# Design review: a helical minibinder against an adaptin-like N-terminal domain from Galeoidea

The target was a clathrin/coatomer adaptor adaptin-like N-terminal domain from Galeoidea; the sequence used may be one domain of a longer protein. The binder was an 89-residue minibinder.

Target sequence: MTISVIGFTGKYEALKANVIPSLLLLVNDPVNKVRLNVMKAIATVSETPEGRKILLDHVELLQGKLKDPSEAVRRAVKITIDVITWKP

Starting binder sequence: SALRIALALEPGEFRDEGELREIAIELVKETGDVDIALELIRIAFRAAISGDDEGELSEGEIEENTRHFDEALEYLEENRDEIVAEAAS

Predicted starting complex, target first:
């Protein structure tokens, strides 16, 4: 069975919310690649309603990374913040 | 941490089933939950195959990385009970 159950399983939405603390621990990792990839992961989780709700409480932490020494990380975090804070 | 190692993997490194198994075992130890551990790996691999930090990836490179990603996740799902047992031992 190759079909994802993501849209039908509350368990998977809860699992995504549980991964957020682990991801946030890595936003200040000394390695550029780790910081970049964790920003991409946070953006992915933020596309869900539960993930976005949780990450709204952490925007200030992410805003600090707008001054990250890596240009790729700065671009990724700007996108991630836009995803989290999207206004209709 | 094992999540840090997973986030640092290059797309070609998804081929080493022994390394993947060890990362999964350590994530189960760190999180206490194999479902969380495998979801963290899935999220990390998805970030790795996007290719943003290496410049452009060709369409063929993206397809190959996606295939290795799918095979790696299938391997881990097929072995989840063994991974849990090894993390507890």
């Amino acid at each position: 069975m190759t079909i994802s159950v993501i849209g039908f399983t509350g368990k998977y939405e809860a699992l995504k919310a549980n991964v957020i603390p682990s991801l946030l621990l890595l936003v200040n990792d000394p390695v550029n690649k780790v910081r970049l990839n964790v920003m991409k992961a946070i953006a992915t989780v933020s596309e869900t309603p539960e993930g976005r709700k949780i990450l709204l409480d952490h925007v200030e932490l992410l805003q600090g990374k707008l001054k990250d020494p890596s240009e790729a990380v700065r671009r990724a975090v700007k996108i991630t913040i836009d995803v989290i804070t999207w206004k209709p | 941490s094992a999540l840090r190692i997973a986030l640092a993997l290059e797309p070609g490194e998804f081929r080493d089933e022994g390394e993947l198994r060890e990362i999964a075992i350590e994530l189960v130890k760190e999180t206490g939950d194999v479902d969380i551990a495998l979801e963290l790996i899935r999220i990390a691999f998805r970030a790795a195959i996007s290719g943003d930090d290496e410049g452009e990836l060709s369409e063929g490179e993206i397809e190959e990385n996606t295939r290795h990603f799918d095979e790696a996740l299938e391997y881990l799902e097929e072995n989840r009970d063994e991974i849990v047992a090894e993390a507890a031992s």

Both the structures and the outcomes below are computed: interfaces were generated by a model and binding effects predicted from them, with nothing measured.

The target site was mostly helical. Its greasy surface included Leu15, Val19, Leu23, Leu26, Val34, Val38, Ala41 and Val45. Around it lay polar and charged residues, notably Lys11, Lys16, Lys33, Lys40 and Arg75, with Asp29 in a loop.

The starting binder met this surface with helix 1 and helix 4. On helix 1, Leu3 sat against target Ser22 and Leu26, Arg4 paired with target Asp29, and Leu7 met target Asn37 and Val38. On helix 4, Asp35 paired with target Lys11, Leu40 covered target Val19, and Ala47 lay near target Asn37 and Lys40. Loop residues Glu10 and Ser50 reached target Lys33 and Lys40.

## 1. p.Leu3Trp and p.Ser50Lys

The first mutant changed helix 1 and a loop. Leu3 had rested on target Ser22 and Leu26, and Ser50 had hydrogen-bonded to target Lys40.

What this mutant was predicted to do to binding, relative to the working design, was essentially nothing, so the starting design stayed in place. In a shifted pose, Trp3 lay on target Ser22 and Leu23. Lys50 formed a salt bridge with target Glu47 and a backbone hydrogen bond to target Lys40. Leu7 lost target Val38 and Ile43 lost target Ala41, so gains and losses may have offset each other.

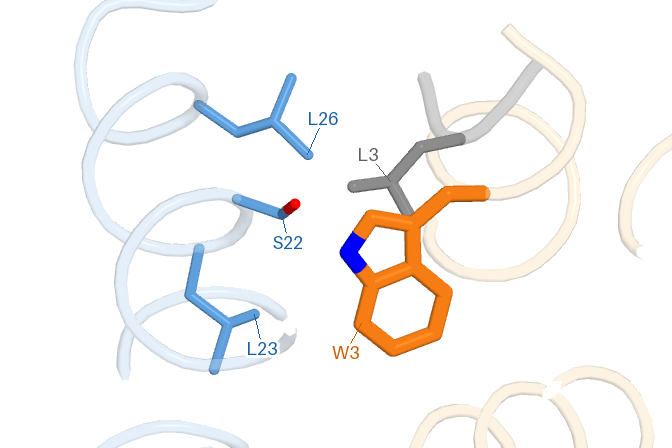
Close-up of p.Leu3Trp with target Ser22, Leu23 and Leu26; the old side chain is gray, the new one orange and the target's residues blue. These views use one predicted model apiece and draw its polar contacts as dashes; some don't hold up in repeat predictions, and the text doesn't count them.

## 2. p.Gly55Asp and p.Gly60Glu

This mutant placed two acids on the binder, one in a loop and one on helix 5. Neither glycine had held a steady contact with the target.

In silico, the mutant's affinity improved over that of the working design, and both mutations were carried forward. Yet neither new side chain touched the target steadily. Elsewhere, Ser50 now bonded to target Lys40 through its backbone, and Asp53 reached target Arg75. The contacts do not explain the gain; added negative charge facing a lysine-rich site is one possible contribution.

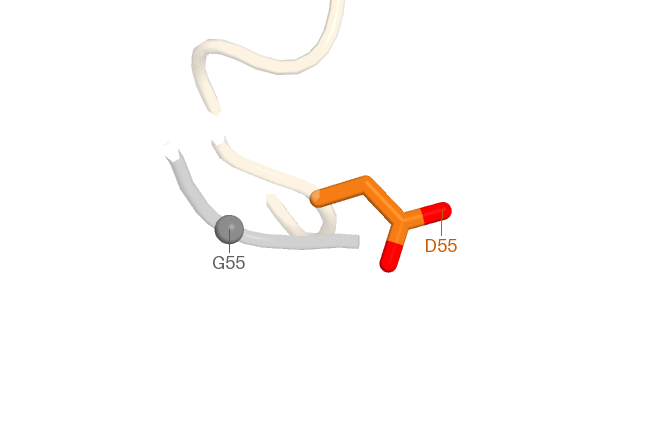
Close-up of p.Gly55Asp, where no target residue is close enough to be drawn.

## 3. p.Leu7Lys and p.Ala48Phe

Here Leu7 on helix 1 and Ala48 on helix 4 were replaced. Leu7 had lain against target Asn37 and made a backbone hydrogen bond to it, while Ala48 had only grazed the same residue.

The predicted effect on target engagement was a large reduction relative to the working design, which was kept. The model could not settle on a placement for this mutant, so no new contacts can be read. A charged lysine in place of a greasy leucine is a plausible cost, but the bulky Phe48 may share the blame.

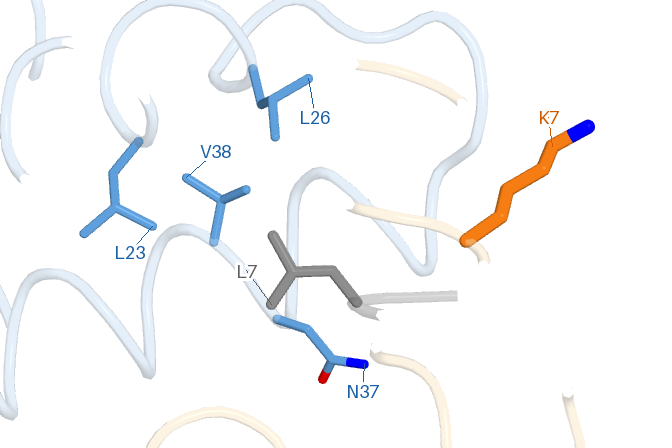
Close-up of p.Leu7Lys, laid onto the earlier design's pose, with target Leu23, Leu26, Asn37 and Val38.

## 4. p.Leu3Ile and p.Leu7Lys

Lys7 returned, this time with a conservative change at position 3. Leu3 now covered target Ser22, Leu23 and Leu26; Leu7 still held target Asn37.

Let's talk about this pair: it was predicted to hurt binding badly, and the working design was unchanged. Again the modelled placement was unreliable. Isoleucine is still greasy, so the charge at position 7 looks the likelier problem, though the two mutations were not separated.

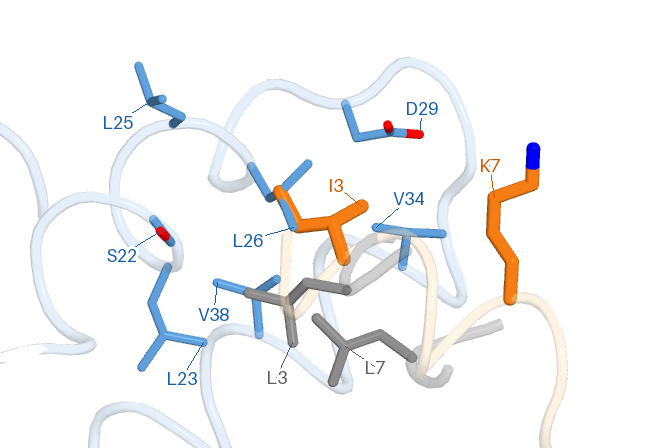
Close-up of p.Leu3Ile and p.Leu7Lys, laid onto the earlier design's pose, with target residues including Ser22, Leu23, Leu26 and Val38.

## 5. p.Leu3Met and p.Ala47Glu

Leu3 still rested on target Ser22, Leu23 and Leu26. Ala47, on helix 4, sat against target Asn37 and Lys40.

What this mutant was predicted to do to binding, relative to the working design, was reduce it greatly; it was not kept. Met3 preserved all three contacts, and Glu47 even added a salt bridge with target Lys40. But the pose moved: Ile36 came away from target Leu15, Leu40 from target Val19, and Ser50 lost its backbone bond to target Lys40. The new charge pair probably did not repay the lost greasy contact.

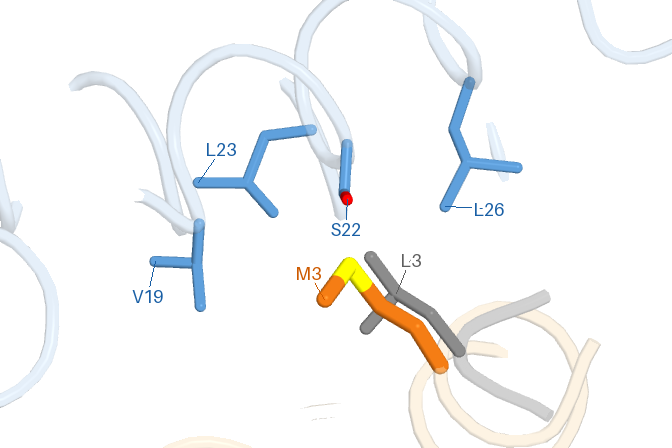
Close-up of p.Leu3Met with target Val19, Ser22, Leu23 and Leu26.

## 6. p.Arg4Phe and p.Leu7Gln

Both mutations fell on helix 1. Arg4 had contacted target Leu26, Asp29 and Val34, with a salt bridge to the aspartate; Leu7 had its usual contact and backbone bond with target Asn37.

In silico, the mutant's affinity declined far below that of the working design, which stood. No trustworthy placement emerged. Phenylalanine cannot pair with target Asp29, a likely loss, but polar Gln7 arrived at the same time.

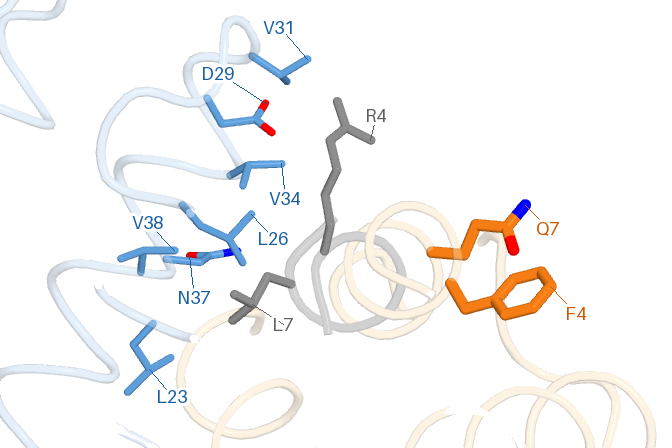
Close-up of p.Arg4Phe and p.Leu7Gln, laid onto the earlier design's pose, with target residues including Leu26, Asp29, Val34 and Asn37.

## 7. p.Asp35Glu and p.Leu40His

This mutant altered two helix 4 positions. Asp35 had paired with target Lys11, and Leu40 had covered target Val19.

The predicted effect on target engagement was an improvement relative to the working design, and both mutations were carried forward. Glu35 kept the salt bridge, while His40 touched target Asn18 as well as Val19. After a shift in pose, Glu39 and Ile43 both reached target Lys16, and Ile43 also met target Val19. Histidine, polar but still able to cover a greasy neighbor, plausibly suited this mixed spot.

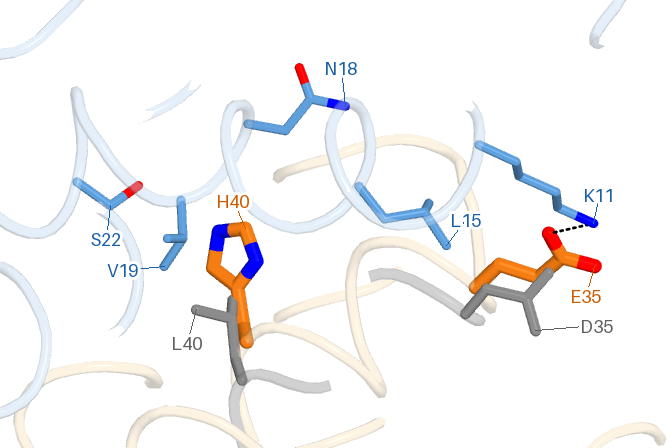
Close-up of p.Asp35Glu and p.Leu40His with target Lys11, Leu15, Asn18, Val19 and Ser22.

## 8. p.Ile5Arg and p.His40Leu

Position 40 went back to leucine, alongside a charge on helix 1. Ile5 had made no steady target contact; His40 had touched target Asn18 and Val19.

Let's talk about this one: it was predicted to hurt binding severely, and His40 stayed in the working design. Leu40 kept only target Val19. Ile36 lost target Asn18, Glu39 lost target Lys16, and Ile43 lost target Val19. Losing the polar histidine may have contributed, but Arg5 still touched nothing, so its share is unknown.

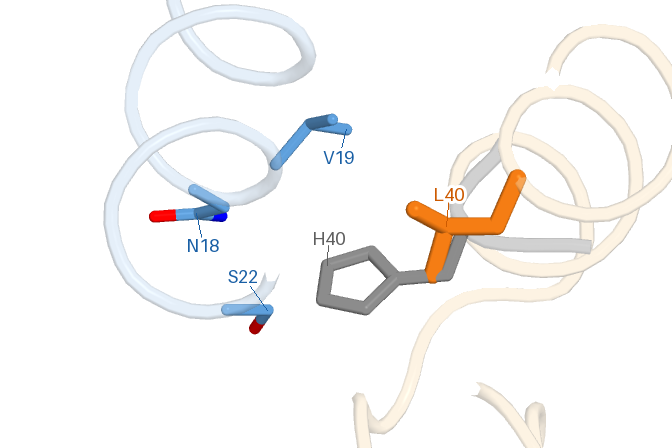
Close-up of p.His40Leu with target Asn18, Val19 and Ser22.

## 9. p.Leu7Pro and p.Ala47Pro

Each interface helix received a proline. Leu7 had held target Asn37 by contact and backbone bond, and Ala47 had rested on target Asn37 and Lys40.

What this mutant was predicted to do to binding, relative to the working design, was reduce it drastically, so neither proline was kept. The modelled pose was too uncertain to interpret. Proline generally disrupts helices, a likely reason here, although the two sites cannot be judged separately.

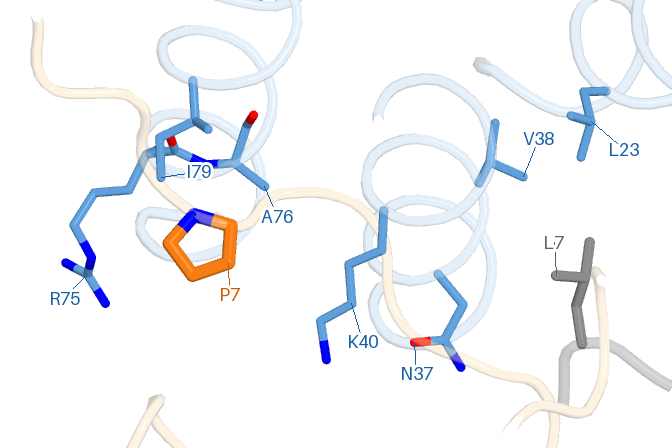
Close-up of p.Leu7Pro, laid onto the earlier design's pose, with target residues including Leu23, Asn37, Val38 and Lys40.

## 10. p.Glu35Asp and p.Glu39Tyr

Position 35 returned to aspartate while its helix 4 neighbor became aromatic. Glu35 had paired with target Lys11; Glu39 had touched target Leu15 and Lys16, with a salt bridge to the lysine.

In silico, the mutant's affinity improved over that of the working design, and both mutations were carried forward. Asp35 still touched target Lys11, without the salt bridge. Tyr39 covered target Leu15, Lys16 and Val19, and His40 gained a hydrogen bond to target Ser22. The broad aromatic side chain probably suited this largely greasy patch better than glutamate.

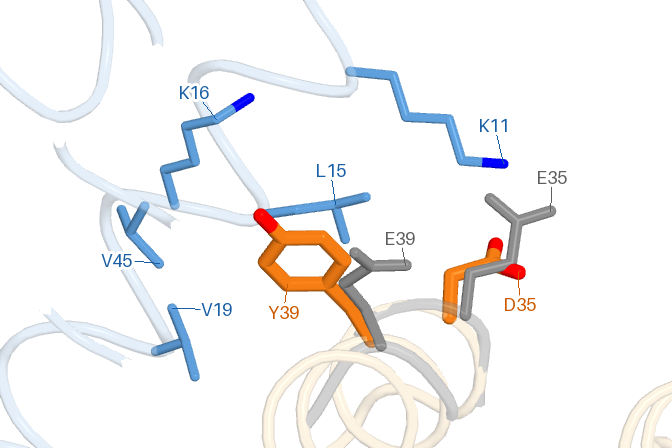
Close-up of p.Glu35Asp and p.Glu39Tyr with target Lys11, Leu15, Lys16, Val19 and Val45.

## 11. p.Asp35Arg and p.Ile43Thr

Both mutations were on helix 4. Asp35 had lain against target Lys11, and Ile43 against target Ala41 and Val45.

The predicted effect on target engagement was a steep reduction relative to the working design, which remained in place. Arg35 put like charge near target Lys11, and Thr43 made only marginal contact with target Ala41 and Val45. Ala47 and Gly51 gained backbone bonds to target Lys40, but Ala8 lost its backbone bond to target Lys33. Charge repulsion and a smaller, more polar side chain are both plausible causes.

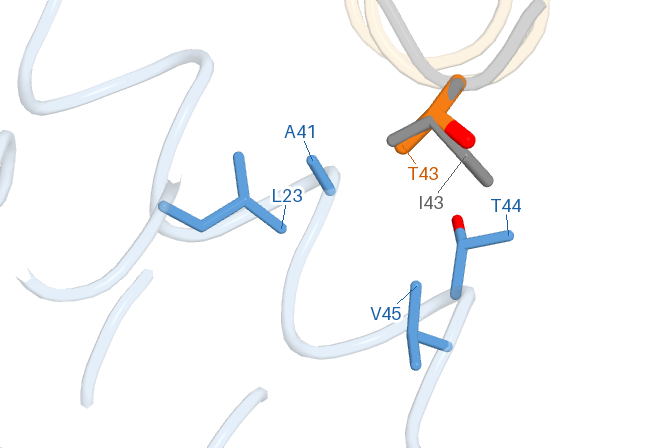
Close-up of p.Ile43Thr with target Leu23, Ala41, Thr44 and Val45.

## 12. p.Arg4Lys and p.Tyr39Asp

Arg4 had touched target Leu26, Asp29 and Val34, with its salt bridge to the aspartate. Tyr39 had covered target Leu15, Lys16 and Val19.

Let's talk about this pair: it was predicted to hurt binding badly, and it was set aside. Lys4 retained every contact, including the salt bridge, whereas Asp39 kept only target Leu15. Leu3 also lost target Leu23. The contacts point toward the small, charged Asp39 as the likelier fault, without proving it.

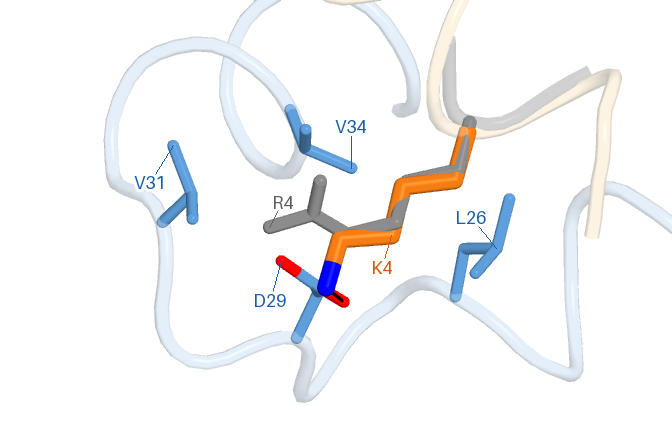
Close-up of p.Arg4Lys with target Leu26, Asp29, Val31 and Val34.

## 13. p.Tyr39Phe and p.Arg46Leu

Tyr39 was replaced by its close aromatic relative, and Arg46, further along helix 4, by leucine. Arg46 had touched target Thr44; Tyr39 had covered target Leu15, Lys16 and Val19.

What this mutant was predicted to do to binding, relative to the working design, was essentially nothing, so Tyr39 and Arg46 stayed. Phe39 kept the old contacts and added target Ile6 and Tyr12. Leu46 kept target Thr44 and added target Ile3. The aromatic ring probably mattered more than the tyrosine hydroxyl, though the paired mutation could mask a small effect.

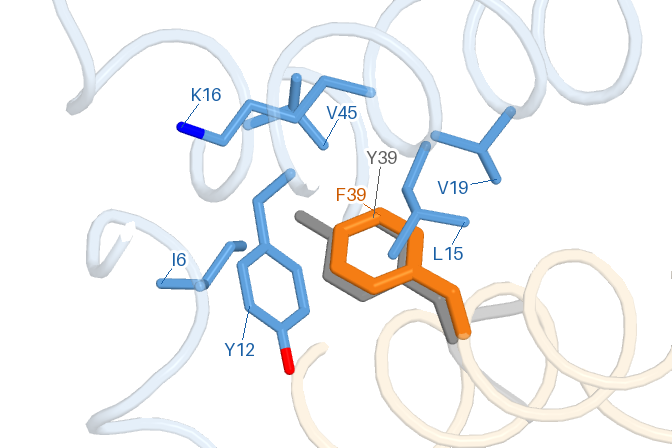
Close-up of p.Tyr39Phe with target residues including Ile6, Tyr12, Leu15, Lys16 and Val19.

## 14. p.His40Leu and p.Ala47Met

His40 had touched target Val19 and hydrogen-bonded to target Ser22. Ala47 had lain on target Asn37, Lys40 and Ala41.

In silico, the mutant's affinity declined greatly relative to the working design, which was retained. Leu40 kept target Val19 but could not replace the bond to Ser22. Met47 held its old contacts and gained a backbone bond to target Lys40, while Ile43 lost target Val45 and Arg46 lost target Thr44. The missing polar contact is a likely factor; the larger Met47 may be another.

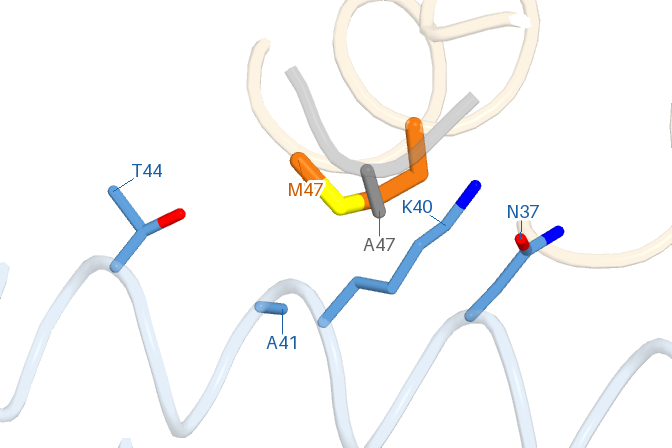
Close-up of p.Ala47Met with target Asn37, Lys40, Ala41 and Thr44.

## 15. p.Leu3Tyr and p.Leu7Arg

Two helix 1 leucines were replaced together. Leu3 had covered target Ser22, Leu23 and Leu26; Leu7 had contacted and backbone-bonded target Asn37.

The predicted effect on target engagement was a large reduction relative to the working design, and neither mutation was kept. The model gave no dependable placement. Arginine's charge at position 7 is a plausible cause, but Tyr3 cannot be cleared.

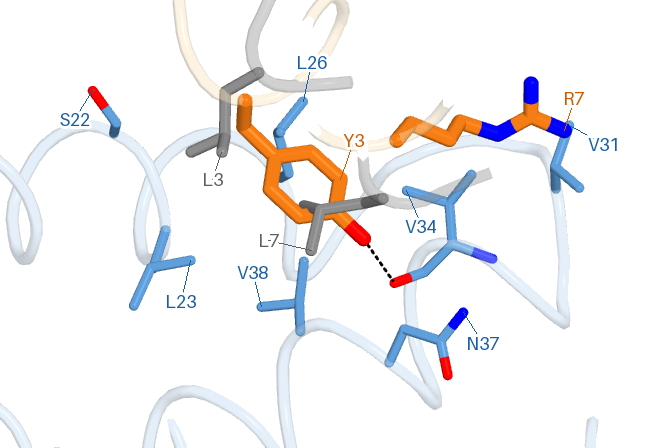
Close-up of p.Leu3Tyr and p.Leu7Arg with target residues including Ser22, Leu23, Leu26, Asn37 and Val38.

## 16. p.Glu10Ile and p.Asp52Asn

Two loop acids were neutralized. Glu10 had paired with target Lys33, and Asp52 with target Lys40.

Let's talk about this mutant: it was predicted to hurt binding severely, and both acids stayed. Ile10 and Asn52 made only weak contact with the target, and both salt bridges disappeared. Loss of opposite charge near two lysines is the probable reason, though the cost of each mutation is unknown.

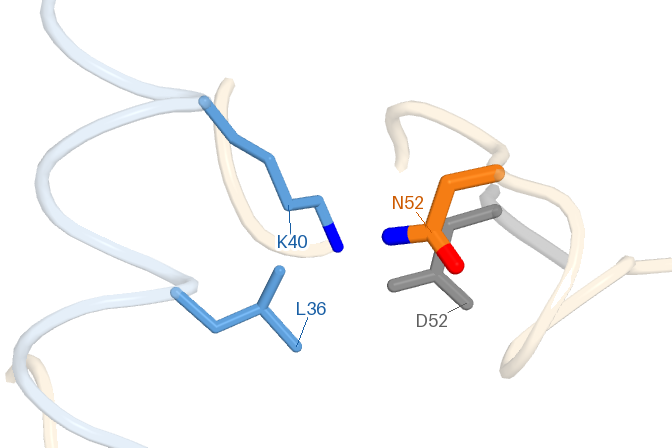
Close-up of p.Asp52Asn with target Leu36 and Lys40.

## 17. p.Leu7Phe and p.Asp35Glu

Leu7 still held target Asn37, and Asp35 lay against target Lys11.

What this mutant was predicted to do to binding, relative to the working design, was reduce it greatly; it was not kept. Phe7 touched more of the target, namely Leu23, Asn37, Val38 and Ala41, and kept the backbone bond. Glu35 regained the salt bridge with target Lys11. But Leu3 lost target Leu23, Arg4 lost target Val34, and Ala8 lost its backbone bond to target Lys33. The larger Phe7 may have displaced its neighbors.

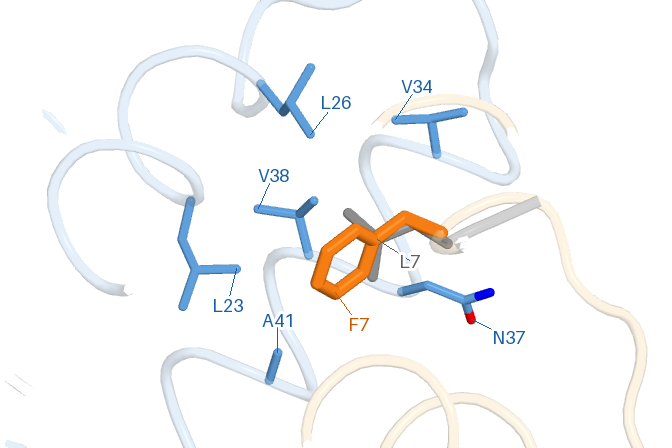
Close-up of p.Leu7Phe with target residues including Leu23, Leu26, Asn37, Val38 and Ala41.

## The final design

The best design overall was the one set in the tenth mutant. It differed from the start by p.Glu39Tyr, p.Leu40His, p.Gly55Asp and p.Gly60Glu, and was predicted to bind far better than the starting design.

Final binder sequence: SALRIALALEPGEFRDEGELREIAIELVKETGDVDIALYHIRIAFRAAISGDDEDELSEEEIEENTRHFDEALEYLEENRDEIVAEAAS

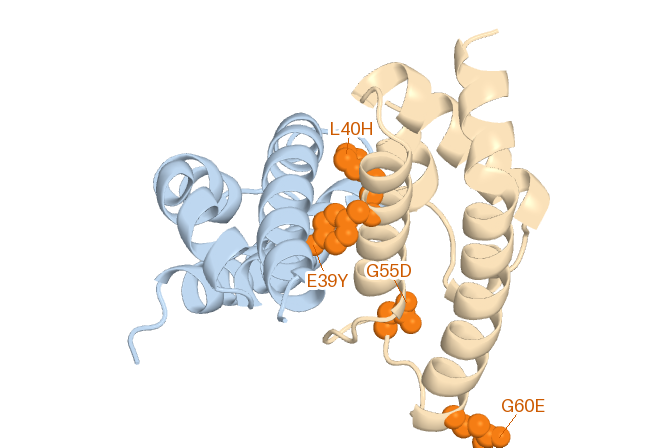
The whole final complex, with the target pale blue, the binder pale orange and the side chains that differ from the start as orange spheres.

## What this target wants from a binder

The predictions favored a greasy helix 1 face with leucine at positions 3 and 7. Every replacement of Leu7 coincided with a large predicted loss, whether charged, polar, proline or phenylalanine, but never alone. Position 3 is less clear: tryptophan was tolerated in the starting design alongside Lys50, while isoleucine, methionine and tyrosine appeared only in poor pairs.

On helix 4, they favored an aromatic residue at position 39, over target Leu15, Lys16 and Val19, and histidine at 40, near target Val19 and Ser22. Both returns to Leu40 came with large losses, each beside another mutation. Ile43 suited target Ala41 and Val45, and small Ala47 is the safer choice: glutamate, proline and methionine there all came in poor pairs.

Charge should complement the target. An acid at 35 suits Lys11, with no clear preference between aspartate and glutamate. Glu10 and Asp52 suit Lys33 and Lys40, and a basic residue at 4 suits Asp29. The acids at 55 and 60 came with a gain that contacts do not explain.

The things to avoid are positive charge near Lys11, proline in the interface helices, and judging a mutation by its new contacts alone. Glu47 and Phe7 both gained contacts in mutants predicted to bind far worse. As most mutations were paired, testing them singly would be the most useful next step.